# Interface changes in a nanobody against flavin reductase

Target, flavin reductase: MARQIDDARSFWGALGVRATGVAIITAKGESGPSGFLALSATHLAASPPTMTVSVSLTTSAYADIVSFGHFAINYLSKDALDVYERFTARDAPKGAERFTGLDYAAGETGAPVFAKTTGVLECKVEEIIERHGTALVLGTIVWAHDNEGAEPLIHFRGKLKD

Starting nanobody, numbered sequentially rather than by an antibody scheme: QVQLVESGGGLVQPGGSLRLSCAASGISFSRYLMGWYRQAPGKQRELVARSGRVITISYADSVKGRFTISRDNDKSTVYLQMNSLKPEDTAVYYCNILIYDSSTDDAKESWGQGTQVTVSS

The predicted pose of the binder on its target:
Amino acid sequence: MARQIDDARSFWGALGVRATGVAIITAKGESGPSGFLALSATHLAASPPTMTVSVSLTTSAYADIVSFGHFAINYLSKDALDVYERFTARDAPKGAERFTGLDYAAGETGAPVFAKTTGVLECKVEEIIERHGTALVLGTIVWAHDNEGAEPLIHFRGKLKD
Amino acid sequence: QVQLVESGGGLVQPGGSLRLSCAASGISFSRYLMGWYRQAPGKQRELVARSGRVITISYADSVKGRFTISRDNDKSTVYLQMNSLKPEDTAVYYCNILIYDSSTDDAKESWGQGTQVTVSS
Repeated sequence: MARQIDDARSFWGALGVRATGVAIITAKGESGPSGFLALSATHLAASPPTMTVSVSLTTSAYADIVSFGHFAINYLSKDALDVYERFTARDAPKGAERFTGLDYAAGETGAPVFAKTTGVLECKVEEIIERHGTALVLGTIVWAHDNEGAEPLIHFRGKLKD
Repeated sequence: QVQLVESGGGLVQPGGSLRLSCAASGISFSRYLMGWYRQAPGKQRELVARSGRVITISYADSVKGRFTISRDNDKSTVYLQMNSLKPEDTAVYYCNILIYDSSTDDAKESWGQGTQVTVSS
């Protein structure tokens, strides 16, 4: 049955029909590592190899992406619940403290790269388009990391899929 | 309290140039983005340009190639160089700042009073 979408609750409900790899978008900030959870990280084009990510202008990591000029898309593996909870829990530390005790290292661009991933795409910011209080960030892939054999952490119908 | 002081608006003929300035004071955090919005009569306020510390973040399509945003970080001042002005650029231009406090997840937004730019023959 088709339905009209007329508010944010019905929007998120309707969007739940897709299964999405959970990603953490990371950048190097002036005060340490920075990042946020994203379900919007997807490709734009292959030539040049371009990814898109949407982020609220008010999300603190956005300023770090802008100043750093790069970001990494860390597609979480199934065993990355510690990372996932650090970016979703209401009482989680903020800013760089969010990364304390998690297994990450600087990638080729300097962006934080998590070990518990199916892979990581390091991107250079090419263009930012602002709409609806949201930044659509276009980034060219400059480095790719592949953790063959890792199983993905998947979001479906508003929750993690077993 | 952050305060924004705008200057440089005025009346100019089509094809002319203006340079807007906006100086910010009262900033206690090092992370902030500055930009310019404009609002023509009967229209919604629209982003014109936004600058980060080192790079330009974005321009509205209608001003690309004609307007240049720049930033003097030592003076917490943003500039908008407007060249090849057209009657449709007539609007009130507002300075905007987004301040990112490391102790919260949300940016704090502040606006200037606005400066009128009128492009008329």

All structures and binding changes described here come from computational prediction, not measurement.

## CDR3 and the target loops

Introduced into the starting design, which serves as the reference, p.Ser103Gln/p.Ala107Tyr greatly impairs predicted binding. Binder Ser103 only grazes target Lys94, whereas Ala107 rests against target Thr58 and shares a backbone hydrogen bond with it. The mutant cannot be placed confidently. Tyrosine may be too bulky for this close approach, although the two changes are not separated.

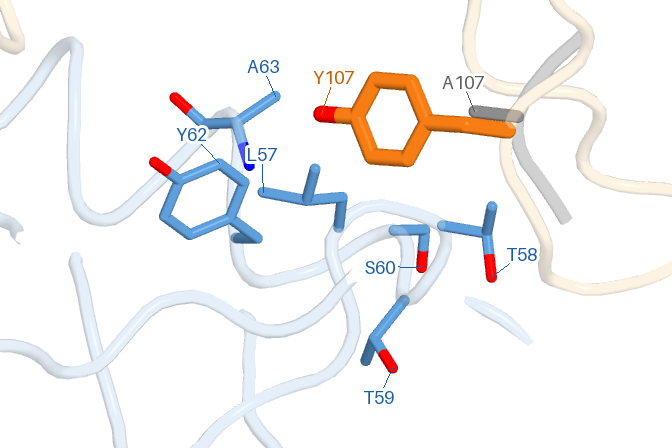
The p.Ala107Tyr change is overlaid on the reference pose near target Leu57, Thr58 and Ser60, with the old side chain gray, the new one orange and target residues blue. The close-ups each come from a single predicted structure, whose polar contacts are dashed; some don't hold up in repeat predictions, and the text doesn't count them.

The mutant p.Tyr100Ser/p.Asp105Arg shows a large loss of predicted affinity. Binder Tyr100 hydrogen-bonds to the backbone of target Leu57 and lies across Thr58, Thr59, Ser60 and Ala63. Binder Asp105 pairs backbones with target Ser60 and touches Lys94. No reliable pose emerges. Serine presumably gives up the ring's packing, while arginine brings positive charge toward a lysine.

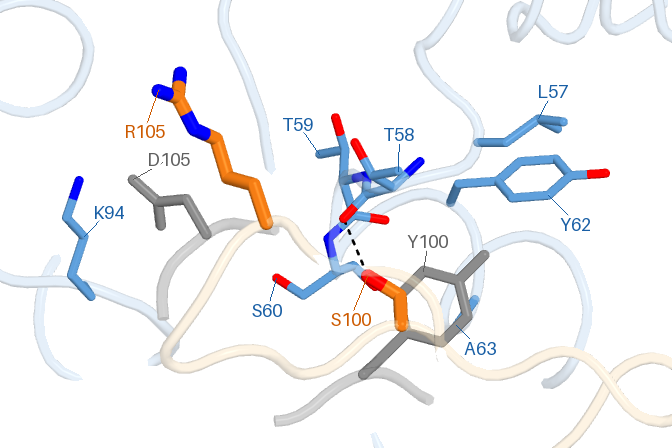
The changes p.Tyr100Ser/p.Asp105Arg are shown with target Leu57 to Ser60, Ala63 and Lys94.

When p.Asp105Tyr/p.Asp106Asn is assessed, it is predicted to bind far less strongly than the reference. Binder Asp106 makes only marginal contact with target Thr58, so the better-connected Asp105 is the likelier source of the loss. Removing both negative charges may weaken attraction to target Lys94, but the mutant's placement is too uncertain to confirm this.

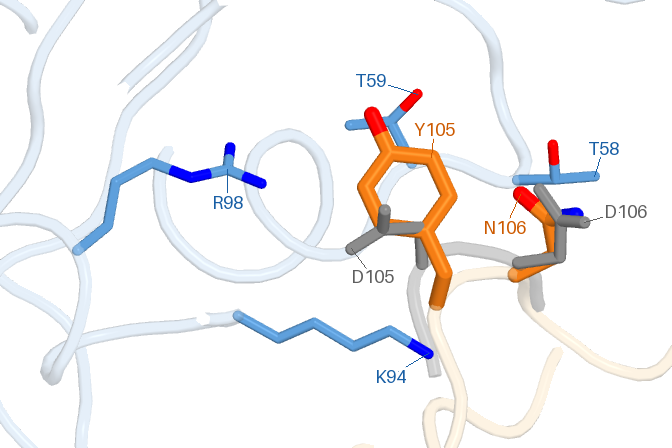
The changes p.Asp105Tyr/p.Asp106Asn appear beside target Thr58, Lys94 and Arg98.

## The target helix and its flanks

The pair p.Arg53Tyr/p.Ile57Ser is a loss for modelled binding. In the reference CDR2, Arg53 forms a salt bridge with target Glu30, and Ile57 sits against target Val66 and Ile128. The new contacts are unresolved, but tyrosine lacks the charge and serine offers little nonpolar surface, so either could contribute.

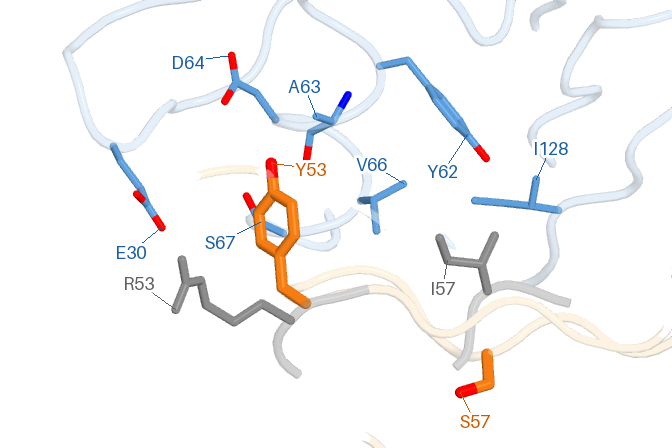
The changes p.Arg53Tyr/p.Ile57Ser are overlaid on the reference pose near target Glu30, Val66 and Ile128.

The binder with p.Leu33Val is predicted to underperform the reference by a wide margin. Leu33, in CDR1, meets Tyr62 and Val66 on the target helix, and the mutant has no dependable pose. Valine is also hydrophobic, which suggests that its shorter reach or branching near the backbone is the problem.

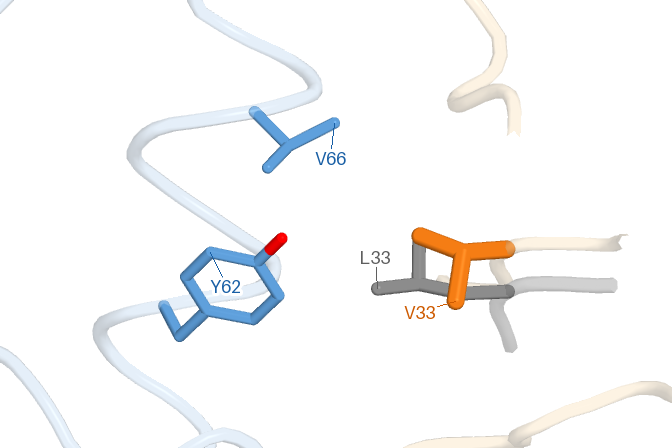
The p.Leu33Val change is shown with target Tyr62 and Val66.

Computed binding after p.Tyr100Met is far worse than that of the reference. Methionine has neither the hydroxyl suited to the backbone of target Leu57 nor a flat ring to cover the adjoining residues. The model settles on no clear arrangement, consistent with a need for rigid aromatic packing here.

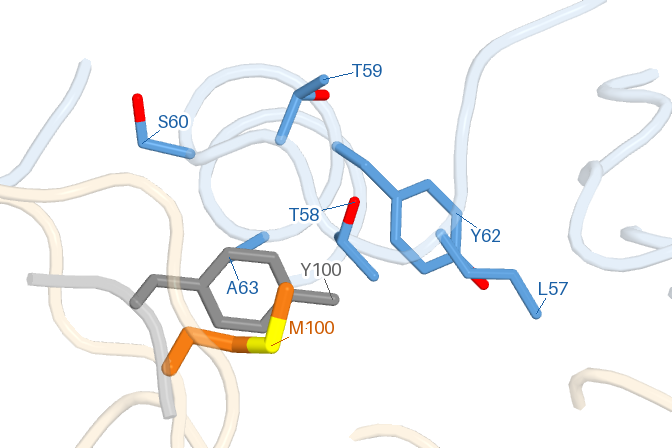
The p.Tyr100Met change appears with target Leu57 to Ser60, Tyr62 and Ala63.

Swapped into the reference, p.Ser58Tyr/p.Leu98Tyr severely impairs predicted binding. Binder Ser58 lightly brushes target Ile128 and Glu130, as binder Leu98 does target Leu57. Light contact need not mean room for a large ring. Crowding is plausible, though there is no trustworthy mutant pose to show it.

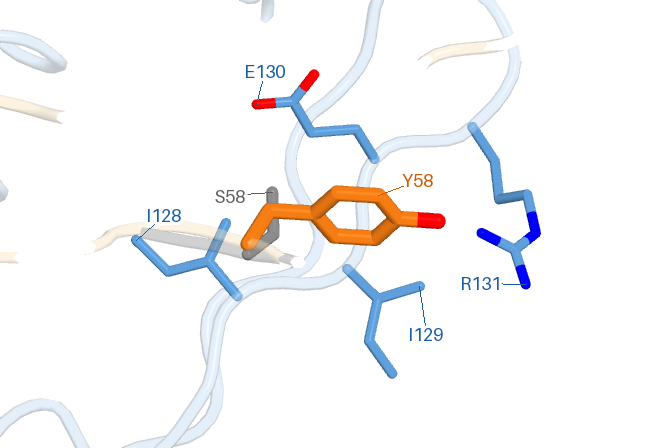
The p.Ser58Tyr change is overlaid on the reference pose beside target Ile128 to Arg131.

## CDR3 and CDR1 around target Ser60

The mutant p.Ala107Val gives a gain in predicted affinity and becomes the reference. Valine still rests on target Thr58, although the backbone hydrogen bond there disappears. Nearby, binder Asp105 exchanges its backbone pairing with target Ser60 for another hydrogen bond and packing against that residue. A modest increase in nonpolar bulk may seat the loop more favorably.

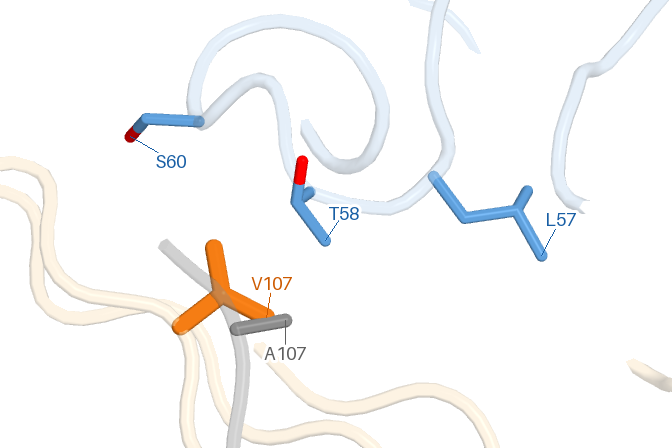
The p.Ala107Val change is shown with target Leu57, Thr58 and Ser60.

Assessed against this new reference, p.Tyr100Phe is expected to bind less strongly. The ring keeps its contacts with target Ser60 and Ala63 and adds Tyr62, but the hydrogen bond to the backbone of target Leu57 is lost. Because only the hydroxyl is removed, that bond appears to be worth more than the added packing.

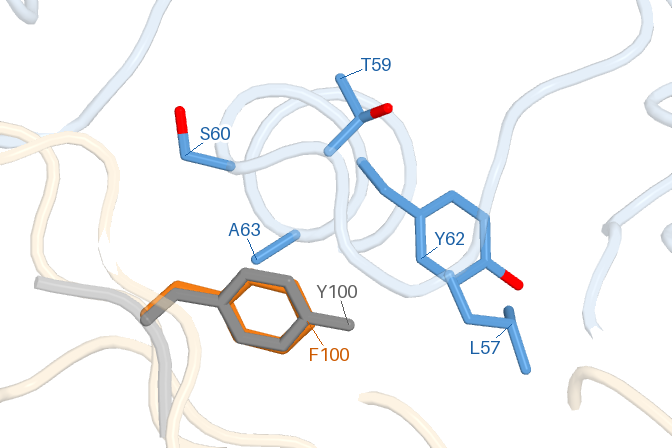
The p.Tyr100Phe change appears among target Leu57, Ser60, Tyr62 and Ala63.

The pair p.Leu33Phe/p.Asp101Ser is roughly neutral for predicted binding and is not retained. Binder Leu33 now touches only target Tyr62, while phenylalanine also reaches Ala63 and Val66. Binder residue 101 loses its faint contact with target Ser60, and binder Arg31 trades a hydrogen bond to the Ser60 backbone for packing on target Ala63. These gains and losses may cancel.

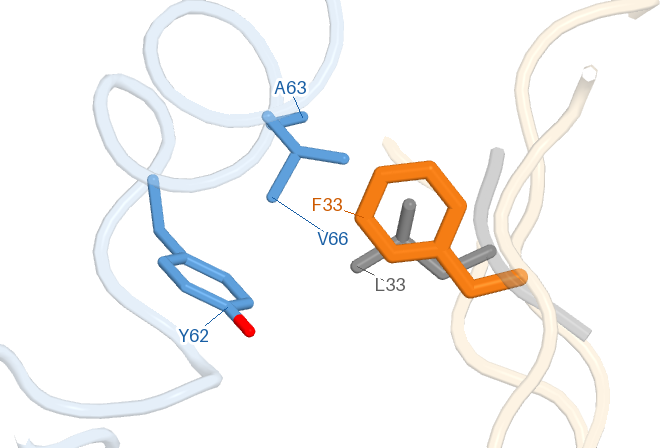
The p.Leu33Phe change is shown against target Tyr62, Ala63 and Val66.

## CDR2 and the target strand

The binder with p.Ile55Asn/p.Ser58Thr is predicted to outbind the reference, and both changes are carried forward. Asn55 gives up the contact that isoleucine makes with target Val66. However, binder Thr58 turns serine's glancing approach into a hydrogen bond with the backbone of target Ile128 and packing against Glu130. Binder Ser102 also gains a hydrogen bond to target Ser31. Threonine's methyl group may help orient its hydroxyl toward the strand, but neither change is tested alone.

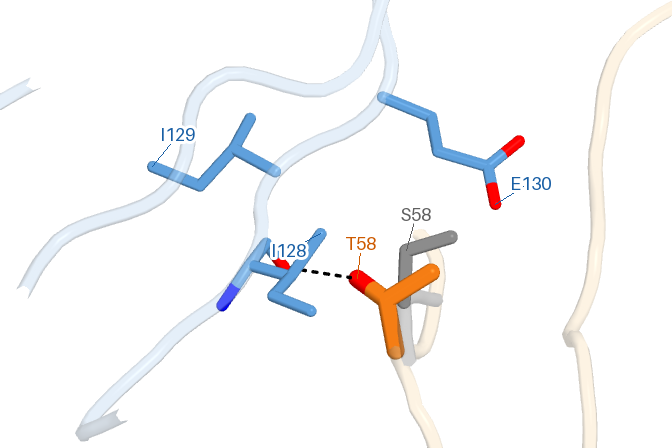
The p.Ser58Thr change appears beside target Ile128, Ile129 and Glu130.

## The CDR3 tip and surrounding binder loops

Modelled binding after p.Ser102Val/p.Asp105Gln is much worse than that of the updated reference. There, binder Asp105 hydrogen-bonds to target Ser60 and the Gly95 backbone, lies against Ser60 and Lys94, and forms a salt bridge with Arg98. Glutamine lacks that charge, and valine lacks the hydroxyl that binder Ser102 can offer target Ser31. With no credible mutant pose, disruption of this polar network remains an inference.

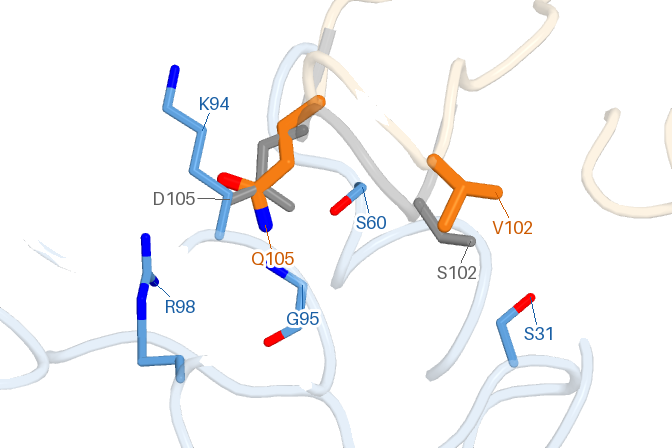
The changes p.Ser102Val/p.Asp105Gln are shown with target Ser31, Ser60, Lys94, Gly95 and Arg98.

Placed in the reference, p.Ile57Val/p.Val107Ala sharply reduces predicted binding. The shorter binder Val57 no longer holds contact with target Val66 and Ile128, while Ala107 restores the backbone bond with target Thr58. Elsewhere, binder Leu33 gains target Val66, and binder Tyr100 exchanges target Tyr62 for Thr59. Binder Leu98 and Ser102 lose target Leu57 and Ser31, respectively. The recovered bond apparently cannot offset the trimming of two hydrophobic side chains.

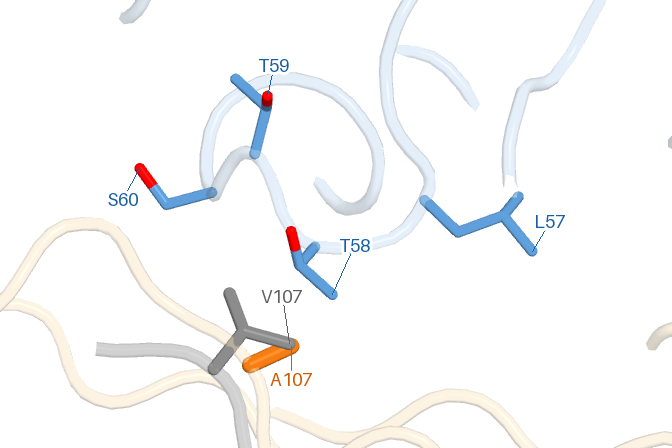
The p.Val107Ala change appears with target Leu57 to Ser60.

The mutant p.Thr104Val shows a large drop in computed affinity. Binder Thr104 scarcely meets target Lys94, and the mutant cannot be positioned reliably, so the contacts do not explain the result. As valine has nearly the same shape, the threonine hydroxyl may support the loop's conformation or solvation.

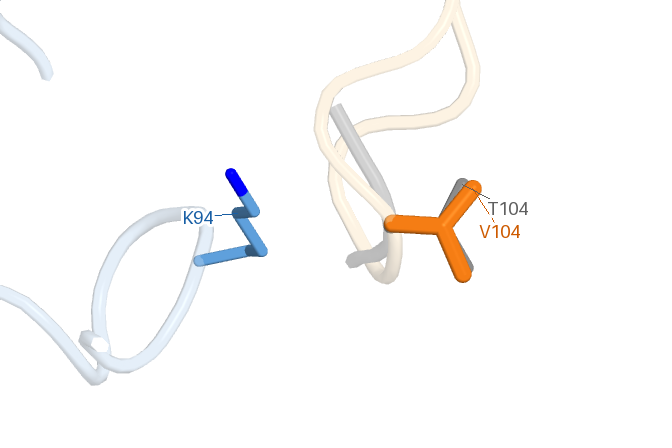
The p.Thr104Val change is shown near target Lys94.

On assessment, p.Phe29Ser/p.Ser103Arg is predicted to bind more strongly than the reference and replaces it. Binder position 29 has no persistent target contact before or after, and position 103 stays at the fringe of target Lys94 and Gly95. New hydrogen bonds instead link binder Ser30 to target Glu30 and binder Arg31 to target Ser60. An indirect adjustment of CDR1 is plausible, but neither change can be credited alone.

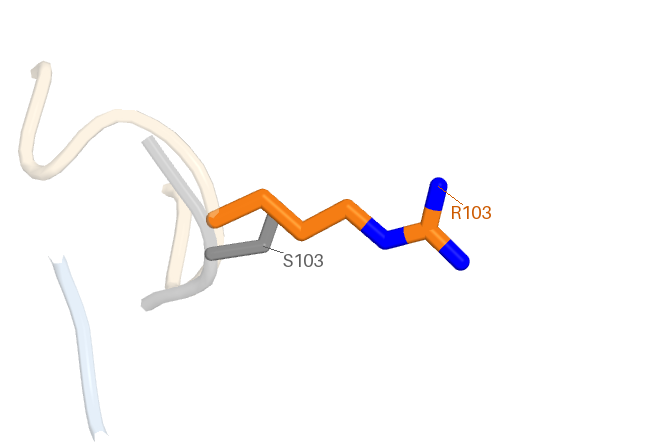
The p.Ser103Arg change is shown with no target residue near enough to draw.

## The whole interface

The best design combines p.Phe29Ser/p.Ile55Asn/p.Ser58Thr/p.Ser103Arg/p.Ala107Val. Its interface is modelled with confidence, and its predicted binding is far better than that of the starting nanobody.

Final sequence: QVQLVESGGGLVQPGGSLRLSCAASGISSSRYLMGWYRQAPGKQRELVARSGRVNTITYADSVKGRFTISRDNDKSTVYLQMNSLKPEDTAVYYCNILIYDSRTDDVKESWGQGTQVTVSS

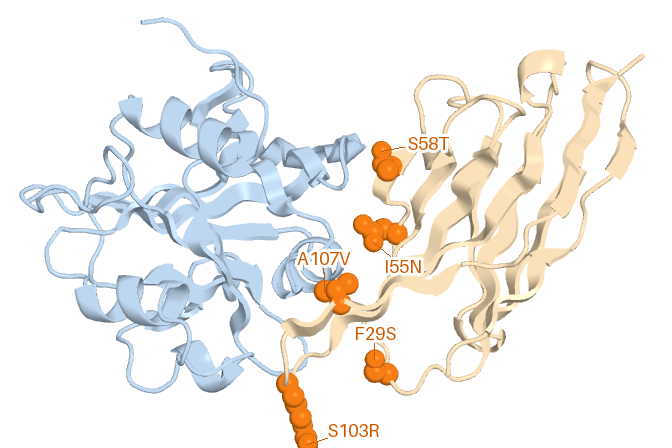
The final complex shows the target in pale blue and the binder in pale orange, with side chains that differ from the start as orange spheres.

Along the target loop and helix from Leu57 to Val66, the predictions favor tyrosine at binder position 100, for both its ring and its hydroxyl, and valine over alanine at 107. Binder position 33 suits leucine, with phenylalanine apparently tolerated. Aspartate is favored at binder position 105, where it links target Ser60, Gly95 and Arg98, although every replacement was accompanied by another change.

At the target strand, the predictions favor isoleucine at binder position 57 and a small hydrogen-bonding threonine at 58. Binder Arg31, Arg50 and Lys64, never varied, complement target Asp64, Glu130 and Glu127, respectively. Binder Ser29 and Arg103 are favored as a pair despite little direct contact.

The predictions argue against shortening the binder's hydrophobic side chains at 33 or 57, removing the charge at 105, or dropping the hydroxyl at 100 or 104. Mutants carrying tyrosine at 58, 98 or 107 also fare poorly, so modest additions of bulk look safer there than large rings.